# A nanobody against a phage XkdN-like protein

The starting design is a nanobody that lies across helices and short strands of a phage XkdN-like protein from Bacillota. All structures and binding effects here come from computation, with no measurement behind them. Numbering is sequential along each chain.

Target: MSLTAFLKENVPNPFDEVNFVVSERFRDENGDPVAWKLRAMNPEKSLLSSDNAMCIDKKGNADFKVSAYYKNIVVNSVVFPNLYDKSLQDSYNVMSPDDLLNVMLNSREFNRLLKKCQEINGLDKDFDILKDEVKN

Starting nanobody: QVQLQESGGGLVQAGGSLRLSCAGSGRTSGILLMAWFRQAPGKEREFVSSIVIAFGDTVYRDSVKGRFTIARDNAANAVYLQMNSLKPEDTAVYYCAAALPGSDEFYWGQGTQVTVSS

Folding the sequences together gives this model.
């Protein structure tokens, strides 16, 4: 069996950017809404997103911080605007991408962005959907 | 609320294998991650393994890497933990946990005993 099907030039880029208008409040100089640019996470970022949300204390008590997991998915999927940009963070008086999202977006806007990030990463599937995919 | 039920525990000799299952019932739609924890007598509960349901990403405690495998059982709305090359140090009550939207706390099962004899 040839490896031709797996050569980079013969497969679509799995990390192509997706444009998404999170909110019409972000407009260019012409007054047109500016789309955010999103990209699917690579495996390392995906693993870090869930791993960094796991909290285990010295007594072995453990929780999965779902709110942190969601912010990690968004931070690791957004290409533009650059949520790490210092001048952008300074304009909102914050020092992290997580805090930036909290002050830059209202809950409706964040939830729209989160759902899109989950969709492009295939994280909007549950047991029922996965069960059907295995059969096919 | 989701309810979790573990099964598959038992007594096995060192070097043996067991397969634990964790079946979810009730509100299983939307489970983000499932995990296995364990607690030996007189010790703190400790993380064993986790899996992100939608994507299948897995994490393992270092001491079980290469011996334990966590996987989804899509037909049963469940996850399992395949435990190979068992050691007496693996003796513990094994607990299943699930993370769902709307809470930063795990939902826990009742636990299943695993005993590995020398």
């Amino acid at each position: 069996m040839s490896l031709t099907a797996f050569l980079k030039e013969n497969v679509p880029n799995p990390f192509d950017e997706v444009n998404f208008v999170v909110s019409e409040r972000f407009r260019d100089e012409n007054g047109d809404p500016v789309a955010w640019k999103l990209r699917a996470m690579n495996p390392e970022k995906s693993l870090l997103s869930s791993d960094n949300a796991m909290c285990i204390d010295k007594k072995g008590n453990a929780d999965f911080k779902v709110s942190a997991y969601y912010k990690n998915i968004v931070v690791n999927s957004v290409v533009f605007p650059n949520l790490y940009d210092k001048s952008l963070q300074d304009s909102y008086n914050v020092m992290s991408p997580d805090d930036l999202l909290n002050v830059m977006l209202n809950s409706r806007e964040f939830n729209r962005l989160l759902k899109k990030c989950q969709e492009i990463n295939g994280l909007d599937k549950d047991f029922d959907i996965l069960k059907d995919e295995v059969k096919n | 609320q989701v309810q979790l039920q573990e099964s598959g525990g038992g007594l096995v000799q060192a070097g043996g294998s067991l397969r634990l299952s964790c079946a979810g019932s009730g509100r299983t739609s939307g489970i983000l991650l499932m995990a296995w924890f364990r607690q030996a007598p007189g010790k703190e509960r400790e993380f064993v393994s986790s899996i992100v349901i939608a994507f299948g990403d897995t994490v393992y405690r270092d001491s079980v890497k290469g011996r334990f495998t966590i996987a989804r059982d899509n037909a049963a709305n469940a996850v399992y933990l395949q435990m190979n090359s068992l050691k007496p140090e693996d003796t513990a009550v094994y607990y299943c946990a699930a993370a769902l939207p709307g809470s930063d706390e795990f939902y826990w099962g009742q636990g299943t005993q695993v005993t590995v004899s020398s």

The binder's CDR1 and CDR2 loops gather around the target's Phe127, and CDR2 also reaches target Ser46 and Leu123. CDR3 follows the target from Ala62 to Ser67, while framework residues cover its Met54 and Ile56. Each candidate changes binder residues in the parent sequence, the best design so far.

## Around the target's aromatic residues

Gly30→Ala with Pro101→Asn is predicted to be strongly deleterious. In the parent, Gly30 only grazes target Asp126, and Pro101 grazes target Val66 and Tyr70. The candidate has no reliable pose, which such light contacts do not explain.

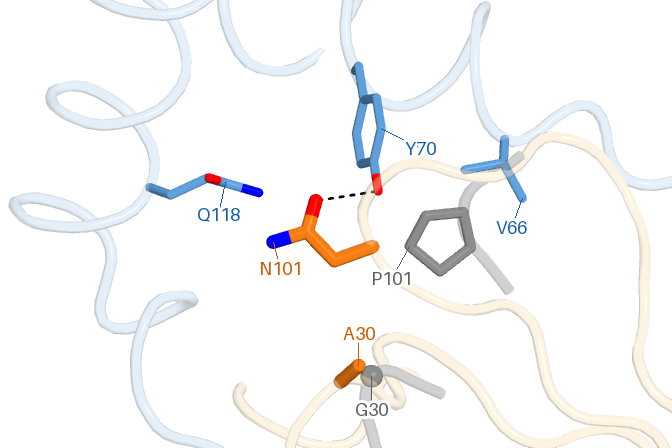
Pro101→Asn and Gly30→Ala with target Val66, Tyr70 and Gln118; old side chains are gray, new ones orange and target residues blue. Here and below, any dashes link polar atoms that lie close in one sampled model; the text counts only contacts that most of the models share.

With Met34→Trp and Phe106→His, predicted affinity falls sharply. Met34 rests on target Phe127, while Phe106 covers target Met54 and Ala62 through Phe64. No convincing complex forms. Tryptophan may crowd the first site, or polar histidine may suit the second, largely nonpolar one poorly.

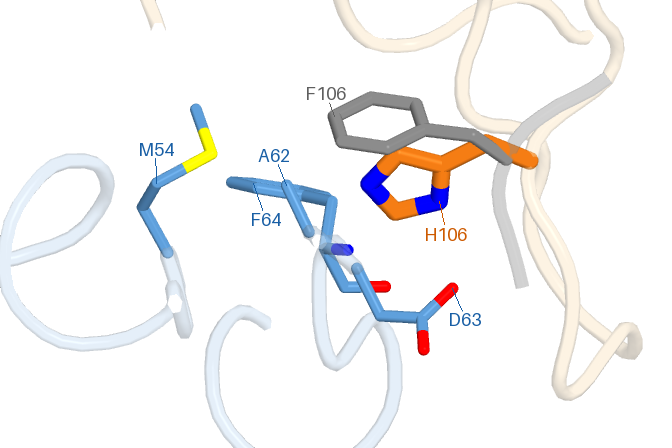
Phe106→His, overlaid on the parent pose, with target Met54, Ala62, Asp63 and Phe64.

The candidate carrying Ile53→Thr and Pro101→Ser shows a large fall in predicted affinity. It alters a side chain lying against target Phe127 and one at the edge of target Tyr70. Its placement is uncertain, and neither change can be blamed separately.

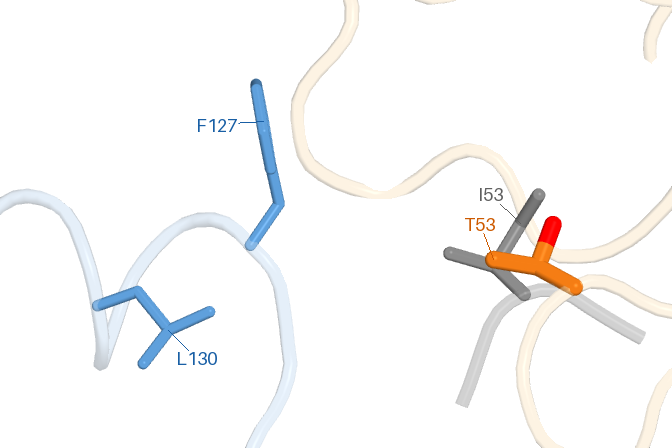
Ile53→Thr beside target Phe127 and Leu130.

Together, Leu32→Met, Ser50→Tyr, Asp104→Val and Phe106→Tyr are predicted to be very deleterious, leaving no dependable pose. The parent's Leu32 touches target Val66 and Tyr70, and its Ser50 has no steady partner. Valine cannot reproduce the side-chain hydrogen bonding of Asp104 to target Val66 and Ser67, and Tyr106 adds a hydroxyl at the Met54 patch. Any of these changes could contribute.

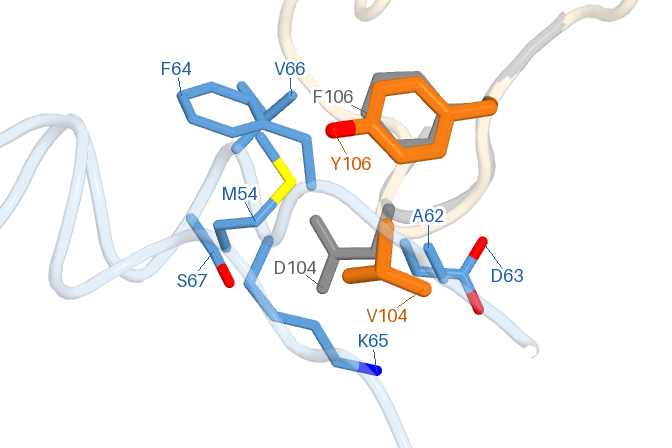
Asp104→Val and Phe106→Tyr, overlaid on the parent pose, with target Met54 and Ala62 through Ser67.

## The target's Met54 strand and nearby helices

Predicted affinity rises sharply with Val52→Ile, Phe55→Asn, Val59→Leu and Phe106→Trp. The longer Ile52 and Leu59 reach target Ser50 and Met54, respectively, where the valines made only marginal contacts. Asn55 keeps phenylalanine's contact with target Leu123 and adds a hydrogen bond to target Ser46.

Trp106 still covers target Met54 and Phe64, and hydrogen-bonds to the Ala62 backbone in place of the old bond to Asp63. Binder Phe47 gains backbone pairing with target Gly60, although Asp104 lets go of target Ser67. Fuller packing and well-placed polar groups plausibly share the credit. This becomes the parent sequence.

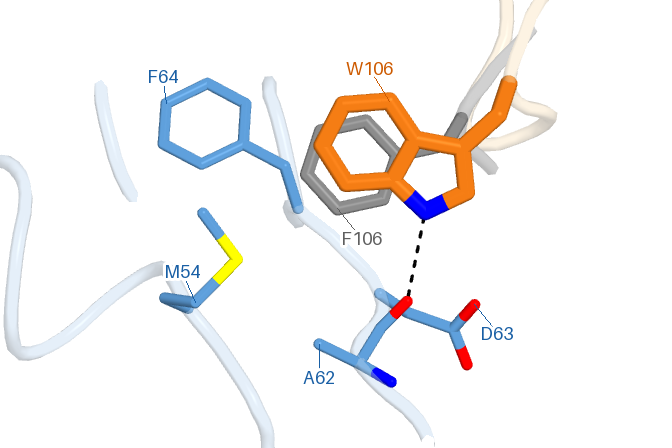
Phe106→Trp with target Met54, Ala62, Asp63 and Phe64.

Ala99→Val plus Pro101→Asn is predicted to be beneficial. Valine fills out alanine's slight contact with target Phe64, and asparagine hydrogen-bonds to target Tyr70, which proline's side chain cannot do. Binder Leu32 moves from that tyrosine to Tyr69. Both changes carry forward. Asn101 also appeared in a poorly ranked candidate, so its effect seems to depend on the surrounding sequence.

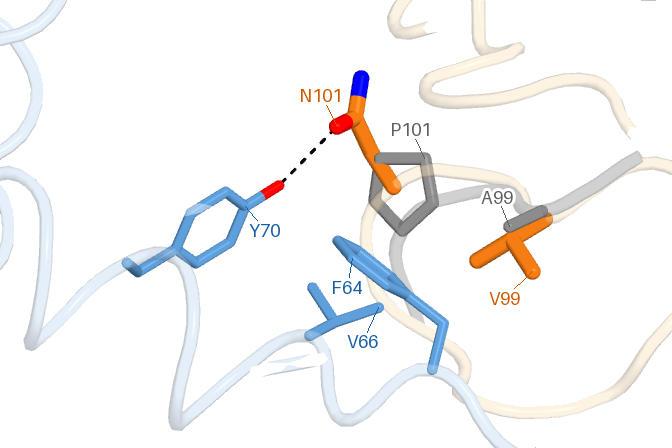
Ala99→Val and Pro101→Asn with target Phe64, Val66 and Tyr70.

The pair Leu59→Arg and Leu100→Gly is predicted to be neutral. Arginine's long stem preserves the packing on target Met54, and it adds a hydrogen bond to the target's Asp51 backbone. Position 100 skims target Val66 either way. Binder Asn101 loses its bond to target Tyr70, perhaps offsetting the gain. The parent stays.

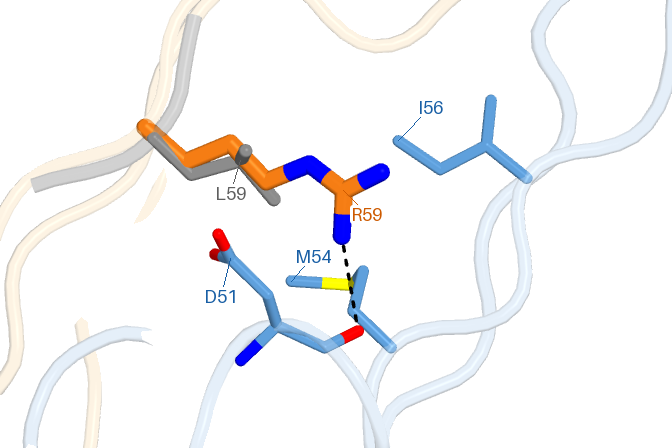
Leu59→Arg with target Asp51, Met54 and Ile56.

Introducing Asp57→Trp and Val99→Met makes predicted affinity fall steeply. The parent's Asp57 hydrogen-bonds to target Ser46 and touches Leu47, while Val99 sits against target Phe64. No reliable pose emerges, possibly because the larger side chains do not fit or because the aspartate's bond is missed.

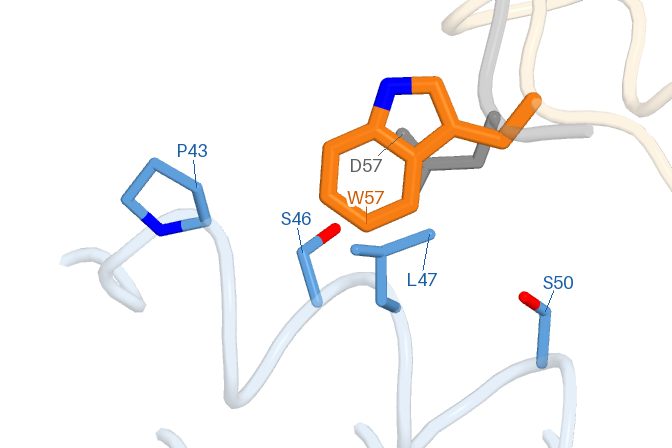
Asp57→Trp with target Pro43, Ser46, Leu47 and Ser50.

## The target's Val66 region and Phe127 helix

For Ser29→Lys with Asp104→Trp, the prediction is strongly deleterious. Serine skirts target Asp126 and Asp128, but lysine finds no steady partner despite their opposite charge. Trp104 trades the hydrogen bond to the target's Val66 backbone for packing on Ser67, Tyr70 and Phe110. The pose shifts, and binder Leu33 leaves target Met54. The new surface apparently does not repay the lost register.

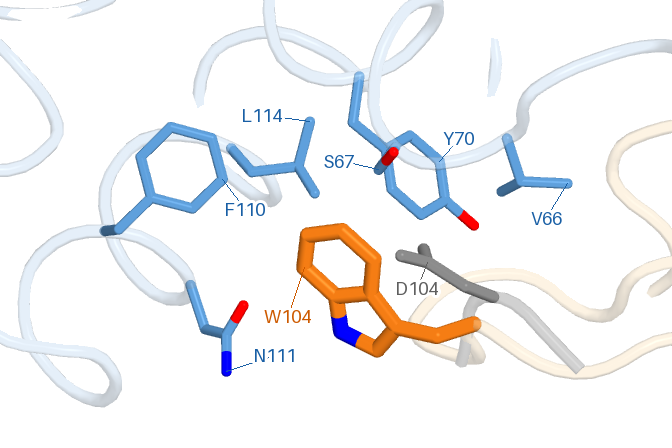
Asp104→Trp, with the parent overlaid on the new pose, near target Val66, Ser67, Tyr70 and Phe110.

A large fall in predicted affinity follows Ile53→Trp, Asn55→Leu, Leu59→Val and Ser103→Asn. Trp53 stays on target Phe127, and position 103 remains peripheral. Leu55 touches target Leu123 but cannot hydrogen-bond to Ser46. The shorter Val59 meets target Asp51 instead of Met54, which also loses binder Leu33. These losses are plausible causes.

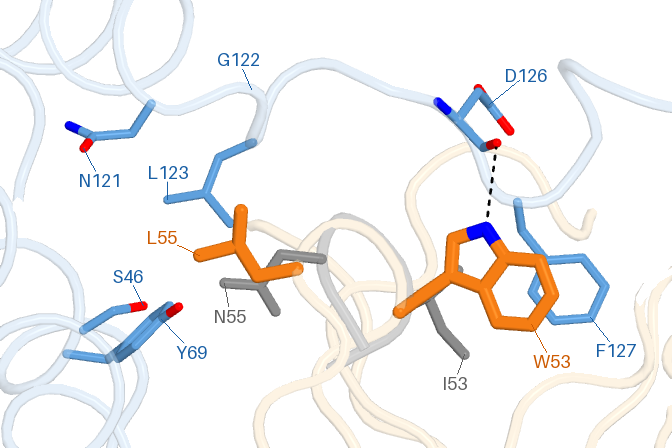
Asn55→Leu and Ile53→Trp with target Ser46, Leu123 and Phe127.

Ile53→Leu, combined with the reversions Asn55→Phe, Leu59→Val and Val99→Ala, is predicted to be deleterious. The binder shifts: position 53 moves from target Phe127 to Ile129, and position 99 from target Phe64 to Val66. Val59 keeps target Met54 and adds Ser50 and Phe64. Phe55 spreads toward target Met41 and Asn121 but lacks the Ser46 hydrogen bond. Broader packing here does not seem to replace the specific contacts surrendered.

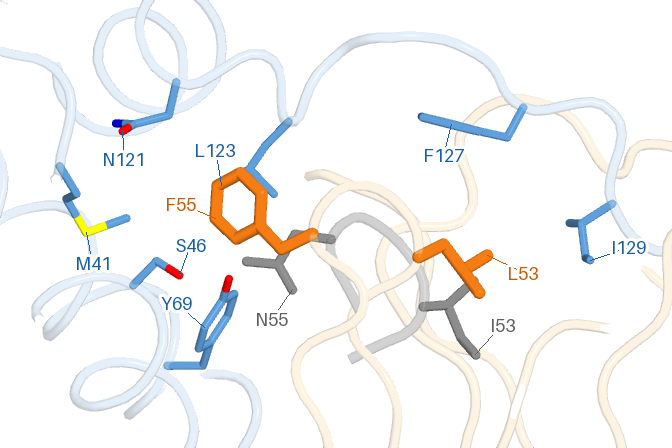
Asn55→Phe and Ile53→Leu with target Met41, Ser46, Leu123, Phe127 and Ile129.

With Ile31→Asp and Ala54→Ser, predicted affinity drops far below the parent's. Ile31 lies on target Phe127, and Ala54 against target Leu123 and Lys125. The candidate cannot be placed with confidence. Both changes make nonpolar contacts polar, and burying a carboxylate against an aromatic ring would be especially costly.

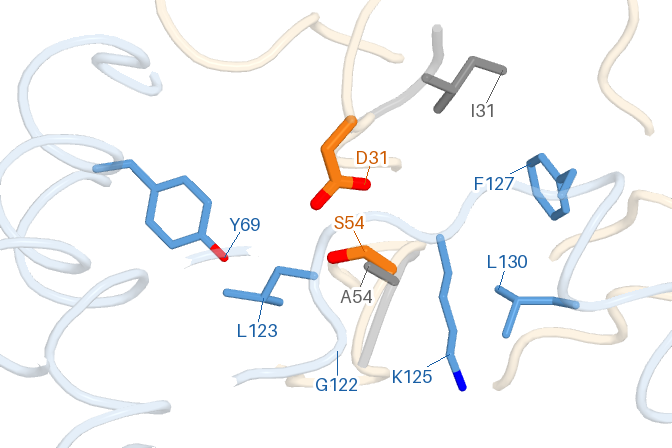
Ala54→Ser and Ile31→Asp, overlaid on the parent pose, with target Leu123, Lys125 and Phe127.

Leu32→Tyr and Asp57→Val together are predicted to be highly deleterious. Tyrosine hydrogen-bonds to target Tyr69 and reaches Tyr70 and Leu123, but abandons leucine's contacts with Phe64 and Val66. Val57 retains target Leu47 without the bond to Ser46. Framework contacts also loosen, and binder Glu44 approaches the target's like-charged Asp57, suggesting a disturbance well beyond the changed sites.

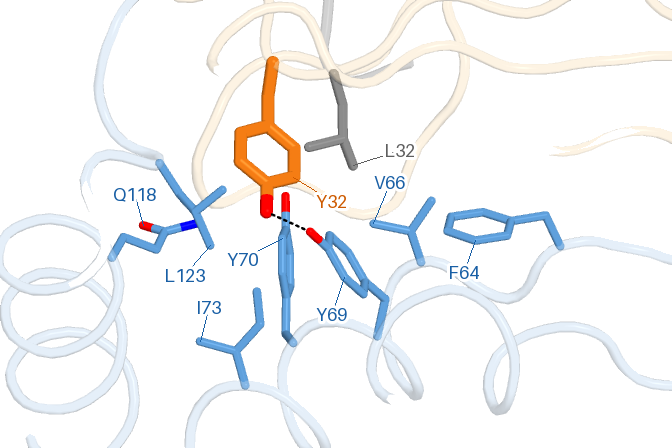
Leu32→Tyr with target Phe64, Val66, Tyr69, Tyr70 and Leu123.

Predicted affinity holds level with Ile53→Arg and Asn101→Ser. Arginine leaves target Phe127 and only brushes Asp126, while serine loses the hydrogen bond to target Tyr70. The contacts do not explain this tolerance, but neither interaction appears indispensable in this background. The parent is retained.

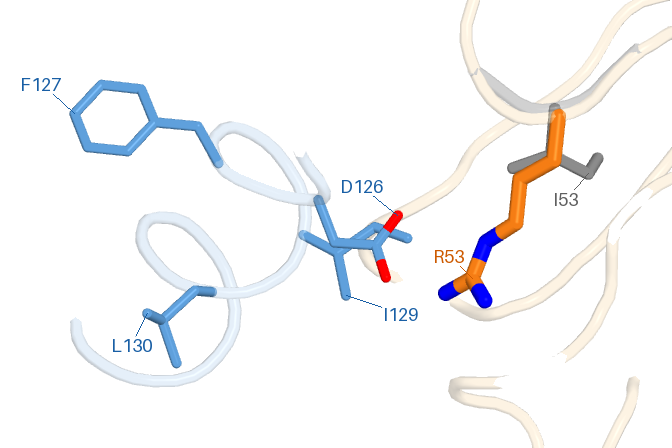
Ile53→Arg with target Asp126, Phe127, Ile129 and Leu130.

## The loop edges and their neighbors

Gly30→Ala with Gly102→Asp is predicted to be beneficial, and the candidate becomes the parent sequence. Gly102 skimmed target Val66 and Tyr70, yet neither new side chain touches the target steadily. Binder Asn101 now bonds to target Tyr70 through its backbone. Replacing flexible glycines may steady the loops, though the contacts offer little explanation.

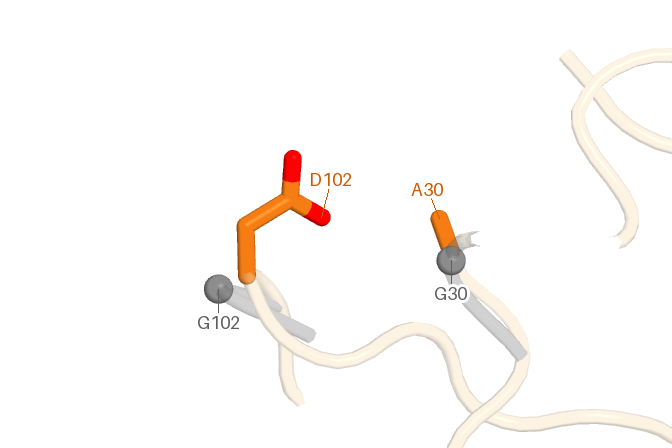
Gly102→Asp and Gly30→Ala, with no target residue close enough to draw.

The combination Met34→Ser, Ser50→Val, Ile52→Tyr and Asp104→Gln brings a steep fall in predicted affinity, with no trustworthy pose. Serine may be too short to replace Met34 on target Phe127, and tyrosine too bulky for Ile52's place against target Ser50 and Tyr69. Glutamine alters the group bonding to the target's Val66 backbone, while binder Ser50 had little contact to lose. These effects cannot be separated.

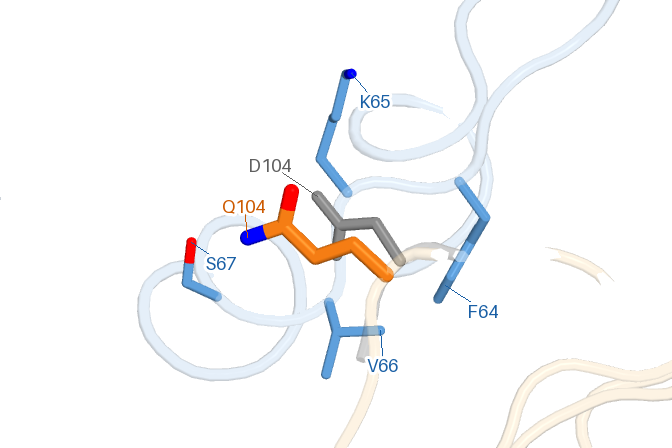
Asp104→Gln, overlaid on the parent pose, with target Phe64 through Ser67.

Asn55→Phe, Leu100→Val, Glu105→Ala and Trp106→Phe are jointly predicted to be strongly deleterious. Positions 100 and 105 contribute little contact before or after. Phe55 packs widely, reaching target Met41, Tyr69 and Ile73, but gives up the Ser46 hydrogen bond. Phe106 loses target Met54 and the bond to the Ala62 backbone, and binder Glu44 loses its salt bridge to target Lys59. Losing these polar anchors probably outweighs the extra packing.

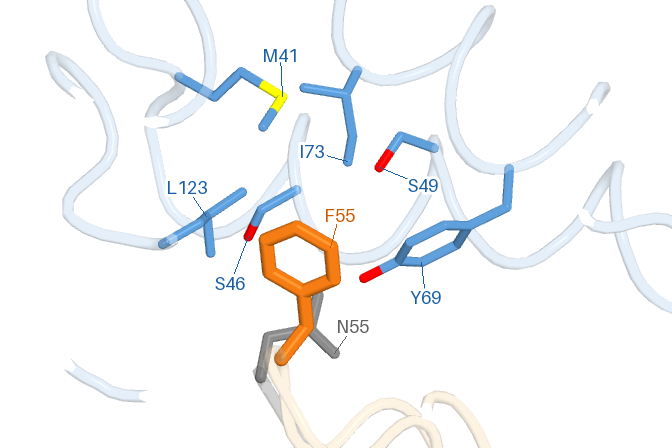
Asn55→Phe, with the parent overlaid on the new pose, near target Met41, Ser46, Tyr69, Ile73 and Leu123.

## The interface as a whole

The best design carries Gly30→Ala, Val52→Ile, Phe55→Asn, Val59→Leu, Ala99→Val, Pro101→Asn, Gly102→Asp and Phe106→Trp. Its interface is confidently modelled, and its predicted affinity is far above that of the start.

Final nanobody: QVQLQESGGGLVQAGGSLRLSCAGSGRTSAILLMAWFRQAPGKEREFVSSIIIANGDTLYRDSVKGRFTIARDNAANAVYLQMNSLKPEDTAVYYCAAVLNDSDEWYWGQGTQVTVSS

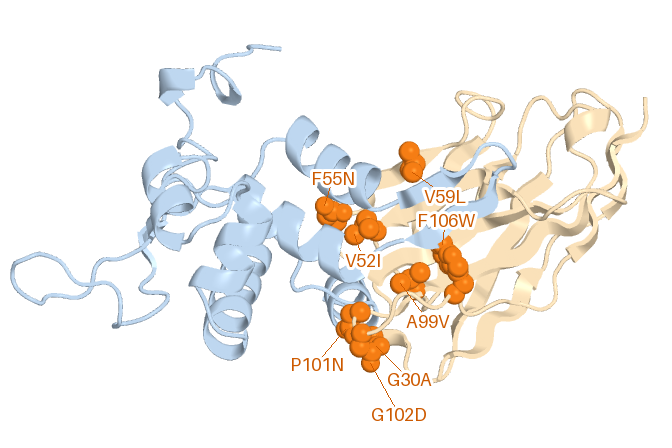
The final complex, with the target pale blue, the binder pale orange and side chains differing from the start as orange spheres.

The predictions favor nonpolar cover for the target's exposed hydrophobic residues. Binder Leu33, Phe47, Leu59 and Trp106 surround target Met54, with arginine also tolerated at 59. Binder Val99 meets target Phe64, Leu32 and Ile52 meet Tyr69, and Ile31 and Met34 meet Phe127.

They also favor hydrogen-bonding groups among this packing: binder Asn55 and Asp57 toward target Ser46, Asp104 toward the target's Val66 backbone, and Trp106 toward its Ala62 backbone. Binder positions 53, 100 and 101 allow some variation, depending on context.

Since every candidate combines changes, individual preferences remain inferences. With that limit, the predictions argue against added bulk at binder positions 32, 34 and 57, charge at 31, and above all the exchange of hydrogen-bonding side chains at 55, 57 or 104 for hydrophobic ones, even when these touch more of the target.